Binding YncA with a helical minibinder

The site on YncA, an L-amino acid N-acyltransferase from Bacillaceae, posed a problem of mixed chemistry. Aromatic and aliphatic side chains lay among lysines, arginines and acidic loops, so a binder had to cover nonpolar surface while accommodating charges of both signs.

Target sequence: MVRIRKAAIDEAEAIAKVSVDSWFSTYRGIIPEKILDKITYQQRSAAFKKRLVDPQHYIFVAETTDGQIVGFVNGGPERSGDYPYNGEIYSLYILDEYHHLQIGRKLVRAIAEQLQTDGCDSLLVWVLEENPAKGFYEHLGAKPVDRNYLAELEAFETALGWAEVDHLL

Starting minibinder, 68 residues: MSKEEELRERVRKLAEEYREELLEIFKDDPNPTLEDVKLILRLPGDMDFTVLFRELAEELYEIIKENR

Computed backbone of the complex, before any changes:
Amino acid sequence: MVRIRKAAIDEAEAIAKVSVDSWFSTYRGIIPEKILDKITYQQRSAAFKKRLVDPQHYIFVAETTDGQIVGFVNGGPERSGDYPYNGEIYSLYILDEYHHLQIGRKLVRAIAEQLQTDGCDSLLVWVLEENPAKGFYEHLGAKPVDRNYLAELEAFETALGWAEVDHLL
Amino acid sequence: MSKEEELRERVRKLAEEYREELLEIFKDDPNPTLEDVKLILRLPGDMDFTVLFRELAEELYEIIKENR
Repeated sequence: MVRIRKAAIDEAEAIAKVSVDSWFSTYRGIIPEKILDKITYQQRSAAFKKRLVDPQHYIFVAETTDGQIVGFVNGGPERSGDYPYNGEIYSLYILDEYHHLQIGRKLVRAIAEQLQTDGCDSLLVWVLEENPAKGFYEHLGAKPVDRNYLAELEAFETALGWAEVDHLL
Repeated sequence: MSKEEELRERVRKLAEEYREELLEIFKDDPNPTLEDVKLILRLPGDMDFTVLFRELAEELYEIIKENR
């Protein structure tokens, strides 16, 4: 049983743990060890403390009945201004052992509701082309919008979009 | 202010926002590179930018070099 809610300001450390653990899982074998060694839970916790007080940066968490944070989503205004989409999911991470609980869909719905309340009627997300999350977003109805090559990762990323955020509610 | 000047100011403000974090991340690296900065900026959750990414990475790299 998992509850979806807005992150509390004192949860930066728990969110940072999910972020760092997911990042290492995603980029192990792709990113040089020199870079991986620079990332600590303390550094990421400090970054999330800044984000938790930003009025335009929304963070929702997935919490178990015993209070463990097992996933999060963050988002806000679309950052580029180059697309006809005014909201954006910045990241979505769920601990591996909790993927089977429909948490991703619930988190996306929560951030979509928040952005709609703020007047966003469309939503964009960037995802690495070979990341299974691309299929997840497409299953939720997102459509291809753009494609970029990321030389530092030797990989393509795809922008996917929901032209009408109502489809996620 | 021109569109180019507005974008540069956005980049400068973003770089100042991340300045302290990036200096801490690279404090013990004797030879940081621009590619290292780009890889760090791809961290999930708060630094994932697509439009201003190159300019932000270059500005932060210069900040790191200036604080050596």

All structures were computer models, and every effect on binding was predicted from them, not measured. In the starting model, the binder's first helix faced target K38, R44 and R51, while its second ran past target W23, I35 and E152. Each design was compared with its parent, the best sequence up to that point, and mutations always refer to the binder.

Carrying F53->L, the binder was predicted to attach less firmly. F53, in the third helix, had rested against target E152. Leucine is also nonpolar but lacks the broad ring, which may have mattered, although the variant could not be placed reliably enough to tell.

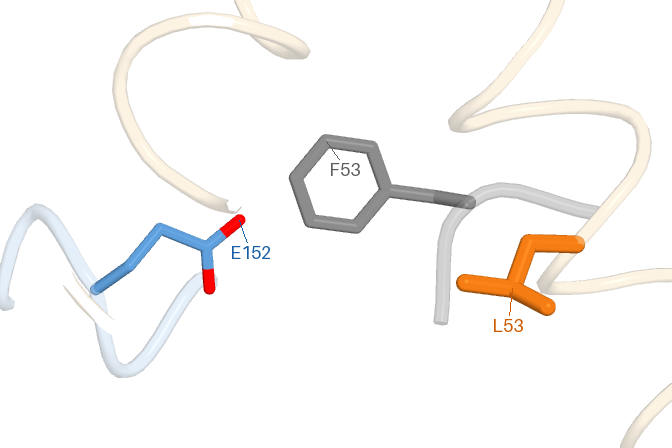
F53->L beside target E152, with the old side chain in gray, the new one in orange and target residues in blue. Only one of the repeated predictions is pictured each time, with dashes for its possible hydrogen bonds; the description keeps to bonds found in a majority of the models.

D46->N seemed to diminish predicted affinity. In the loop after the second helix, D46 had formed a salt bridge with target R44 and touched target R51. Asparagine has nearly the same shape without the charge, so lost attraction was a plausible cause, but the variant's binding geometry was uncertain.

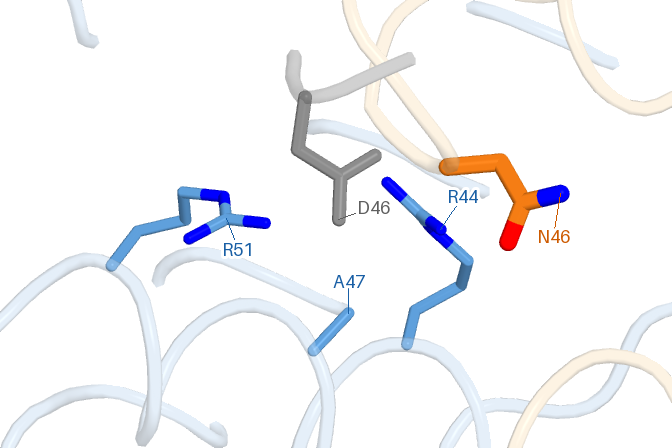
D46->N overlaid on the parent's pose, near target R44, A47 and R51.

F26->E was expected to make the binder less potent than the parent at binding YncA. The ring of F26, in the first helix, had lain against target K38. A glutamate could in principle pair with that lysine, but no dependable arrangement emerged. Covering the lysine's hydrocarbon stem may have been worth more than offering it another charge.

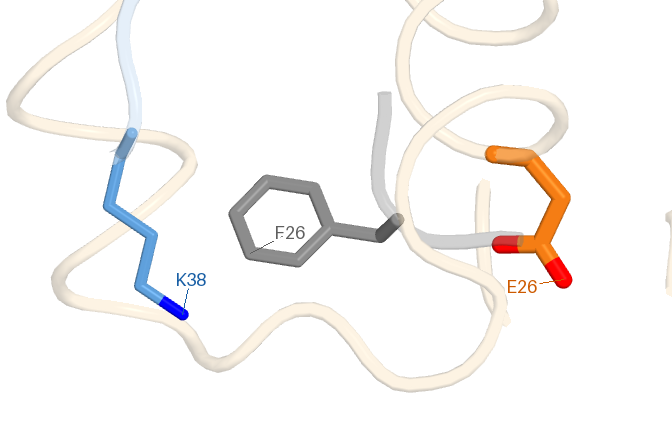
F26->E beside target K38.

With D48->P, the binder was predicted to attach more firmly. This loop aspartate had sat close to target E157, acid against acid, whereas the proline only grazed target R79. Binder L43 also lost contact with target I39. The benefit probably came from removing repulsion, and perhaps from stiffening the loop. This design became the parent.

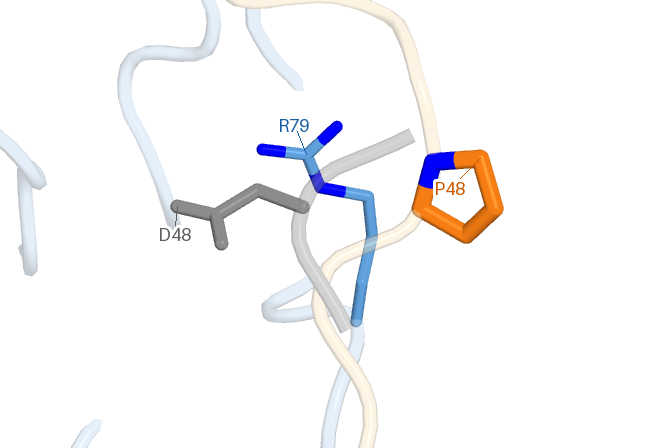
D48->P near target R79, with the previous binder overlaid on the new pose.

L39->Y + V51->D appeared to cut predicted affinity sharply. L39, in the second helix, had fitted among target I35, E152 and L153, while V51, in the third, had just reached target D82. Tyrosine may have been too bulky, or the aspartate may have been repelled by D82. With no reliable model of the complex, neither mutation could be singled out.

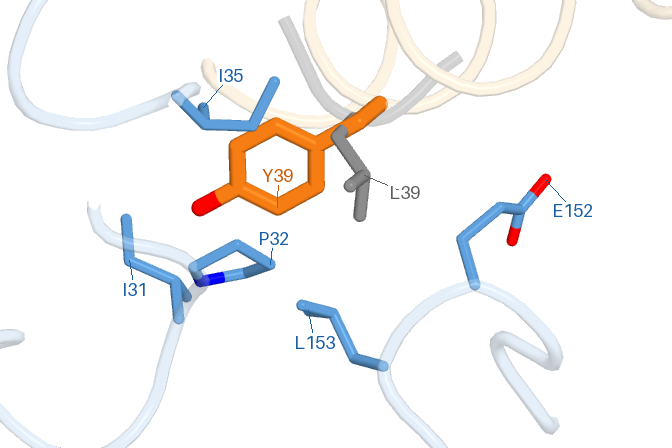
L39->Y overlaid on the parent's pose, among target I31, P32, I35, E152 and L153.

F26->E, now on the parent containing P48, was computed to render the binder far less potent at binding. The phenylalanine had again leaned on target K38, and again the glutamate variant had no trustworthy placement. Agreement across both backgrounds strengthened the case for a nonpolar side chain here.

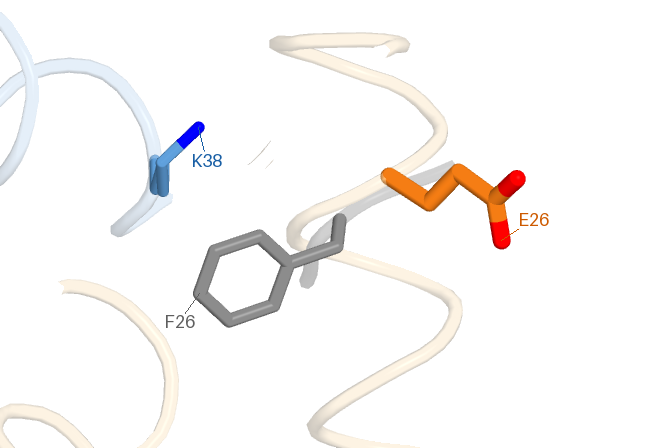
F26->E overlaid on the parent's pose, next to target K38.

Carrying E35->V, the binder was expected to hold the target much less firmly. E35, in the second helix, had only brushed target E152, and the variant's position on the target was unresolved. So slight a contact did not explain so large a loss.

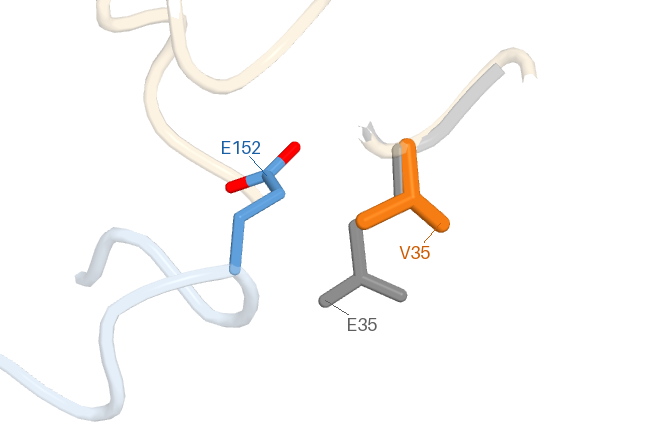
E35->V overlaid on the parent's pose, near target E152.

L14->Y + R42->F seemed to enhance predicted affinity greatly. L14, in the first helix, had made no consistent contact, but tyrosine reached target R79. In the second helix, R42 had touched target L150 and paired with target E157; phenylalanine instead settled against target Y27, L128 and L153. Binder R10 also engaged target R79 and S80, while binder D46 gave up its salt bridges to target R44 and R51. Burying aromatic surface plausibly outweighed the lost ion pairs, though each mutation's share was unknown. Both were carried forward.

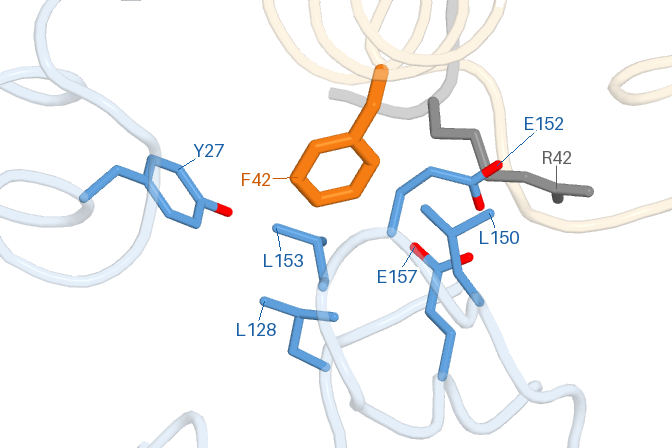
R42->F among target Y27, L128, L150, E152, L153 and E157.

R10->Y was predicted to leave the binder far less potent at binding than this new parent. From the first helix, R10 had hydrogen-bonded to the backbone of target R79 and S80, whereas tyrosine scarcely met S80. Arginine's reach and multiple hydrogen-bond donors probably suited this target loop in a way that a rigid phenol could not match.

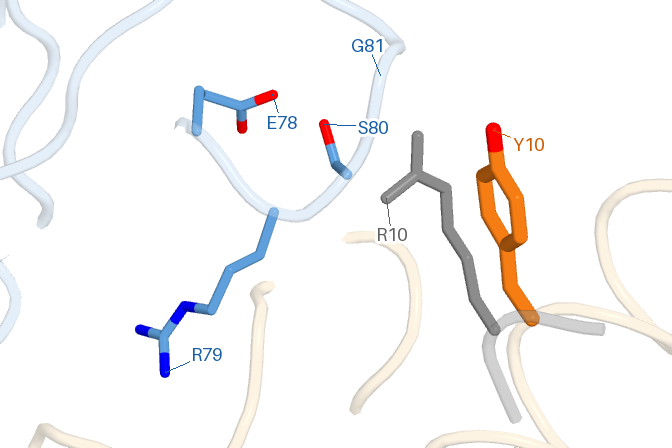
R10->Y beside target E78, R79, S80 and G81.

With K38->E, the binder was computed to attach much less firmly. Binder K38, in the second helix, had formed a salt bridge with target E152, and the mutation put two acids side by side. Binder R10 also lost contacts with target R79 and S80, so the penalty may have reflected a wider disturbance as well as local repulsion.

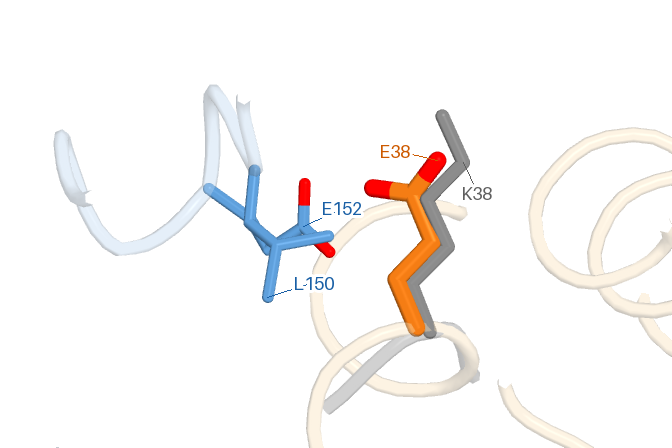
Binder K38->E near target L150 and E152.

E35->Y + P48->F seemed to diminish predicted affinity severely. Y35 kept the contact with target E152 and added a hydrogen bond to its backbone, while position 48 moved from target W126 to target L150 and E157. Elsewhere, hydrogen bonds disappeared between binder R10 and target R79, binder P44 and target R44, and binder D46 and target S91. The new rings may have gained local contact at the expense of the overall fit, but their effects were not separated.

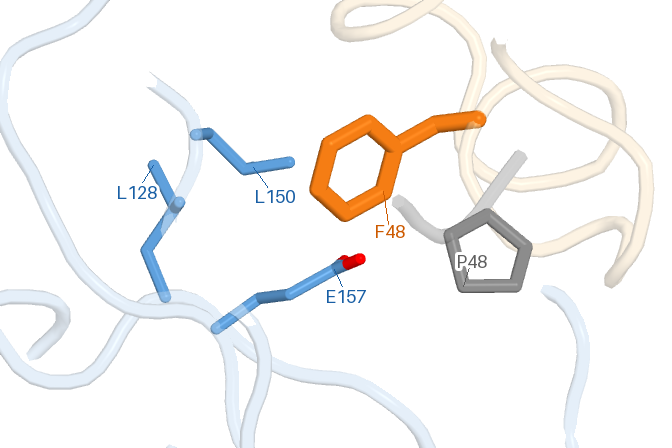
P48->F near target L128, L150 and E157, with the previous binder overlaid on the new pose.

L39->A was expected to make binding far less potent. Leucine had spanned target P32, I35, E152 and L153, whereas alanine reached only I35, probably leaving a gap. Together with the earlier design containing tyrosine here, this suggested a preference for leucine's size, although only the alanine was tested alone.

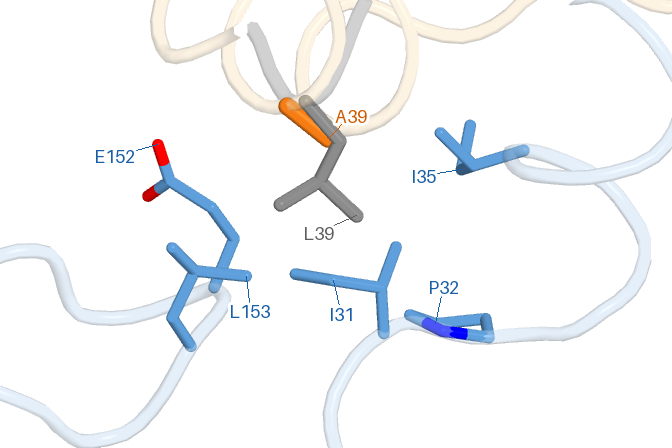
L39->A among target I31, P32, I35, E152 and L153.

Carrying D29->G, the binder was predicted to attach less firmly. D29, in the loop between the first two helices, had paired with target K38, and glycine made no lasting contact. Removing the salt bridge was the simplest explanation, with a more flexible loop possibly adding to the cost.

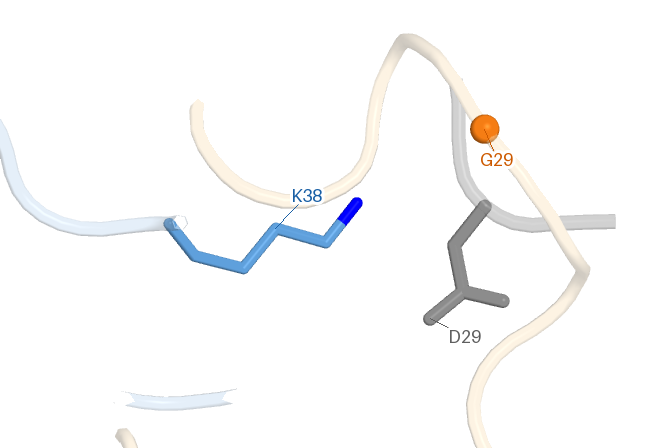
D29->G beside target K38.

Y18->S appeared to lower predicted affinity greatly. Y18, in the first helix, had only skimmed target R51 and R79, and serine held on to neither. Those light contacts hardly accounted for the result. Binder D46 also let go of target S91, and binder P44 lost its backbone hydrogen bond to target R44, so the ring may have supported that stretch of the binder indirectly.

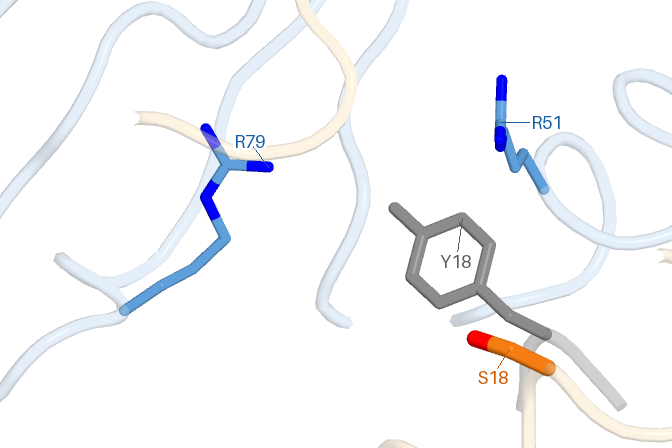
Y18->S near target R51 and R79.

P44->V was computed to render the binder more potent at binding than the parent. Near the end of the second helix, proline had contacted target W23, I39 and R44. Valine kept I39 and R44, though without the backbone hydrogen bond to the latter. Its neighbours gained packing: binder F42 with target I31, binder L43 with target I39, and binder D46 with target Y90. Releasing proline's backbone constraint may have let the segment seat better. This design became the parent.

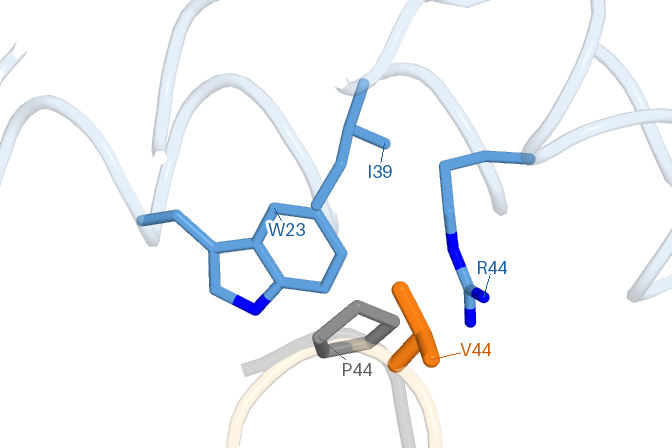
P44->V among target W23, I39 and R44.

Carrying K38->E on the parent containing V44, the binder was predicted to attach with about equal firmness. The salt bridge to target E152 again gave way to neighbouring like charges, but this time binder R54 paired with E152 and binder R10 kept its contacts. That may explain why a previously costly mutation was tolerated. It was not retained.

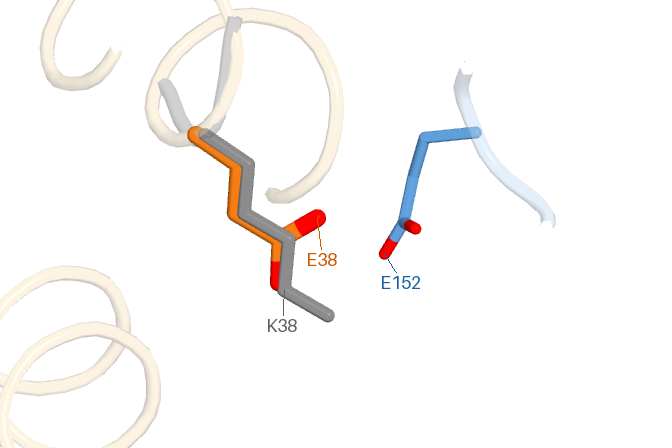
Binder K38->E beside target E152.

Y14->K + E35->K seemed to reduce predicted affinity. Y14 had packed against target R79, which K14 hardly reached, while K35 stayed against target E152 without forming a salt bridge. Binder T50 and L52 also lost touch with target S80 and R79, respectively. Exchanging a ring for a positive charge near arginine was a plausible cause, but the pair did not isolate it.

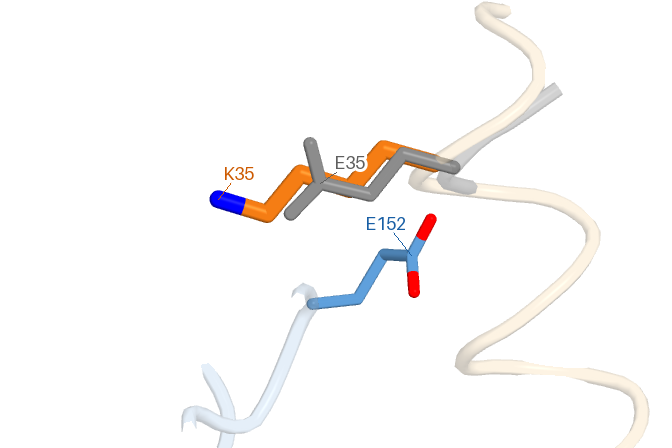
E35->K beside target E152.

F49->M was expected to leave the binder about as potent at binding as the parent. This loop phenylalanine had rested on target L150, with backbone hydrogen bonds to target N148 and E157. Methionine kept L150 and E157, lost N148 and reached target E152 and L153, while binder E35 and L39 withdrew from E152. The gains and losses apparently cancelled, and F49 stayed.

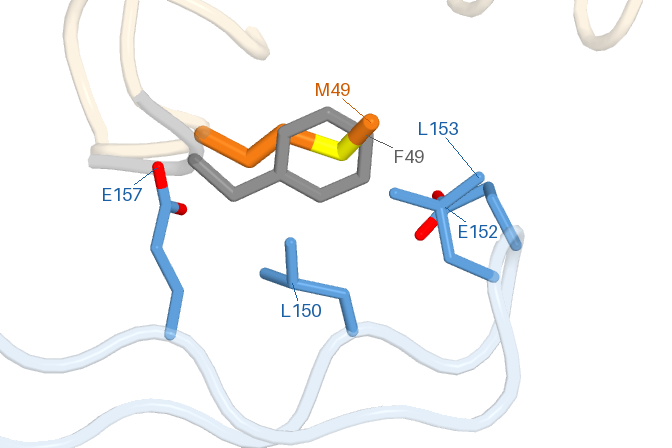
F49->M among target L150, E152, L153 and E157.

The best design overall carried L14->Y + R42->F + P44->V + D48->P. It was predicted to bind far better than the starting sequence, and its interface was modelled with confidence.

Final sequence: MSKEEELRERVRKYAEEYREELLEIFKDDPNPTLEDVKLILFLVGDMPFTVLFRELAEELYEIIKENR

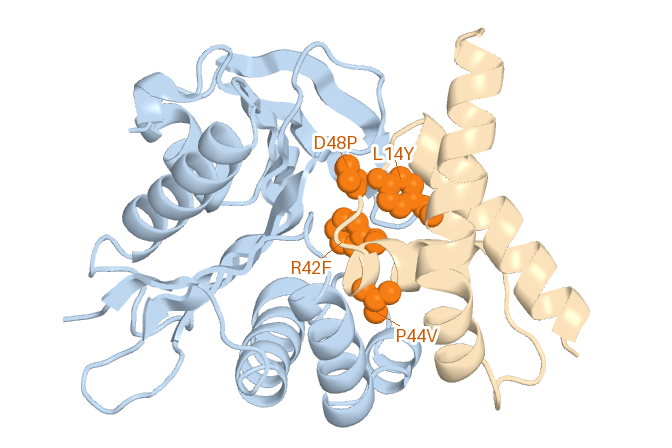
The whole final complex, with the target in pale blue, the binder in pale orange and side chains that differ from the start as orange spheres.

The predictions favored a nonpolar face on the binder's second helix, with L39, I40, F42, L43 and V44 covering target W23, Y27, I31, P32, I35, I39 and L153. Leucine far outperformed alanine at 39, and valine was preferred to proline at 44. The target loop at R79 and S80 was best met by arginine at binder position 10 and apparently tyrosine at 14, although Y14 was only introduced together with F42. In the binder's loop near target W126 and E157, proline was favored over aspartate at 48, while 49 accepted either phenylalanine or methionine.

Around these contacts, the models favored meeting target K38 with both a ring at binder position 26 and an acid at 29. They also favored keeping binder Y18 and E35 despite their modest contacts, and D46 and F53, which were tested only in the starting background. The changes to avoid were shrinking the large packing residues, replacing F26 with an acid, and placing an acid at 48 beside target E157 or at 38 beside target E152, unless, as seemed possible for the latter, another basic residue compensated.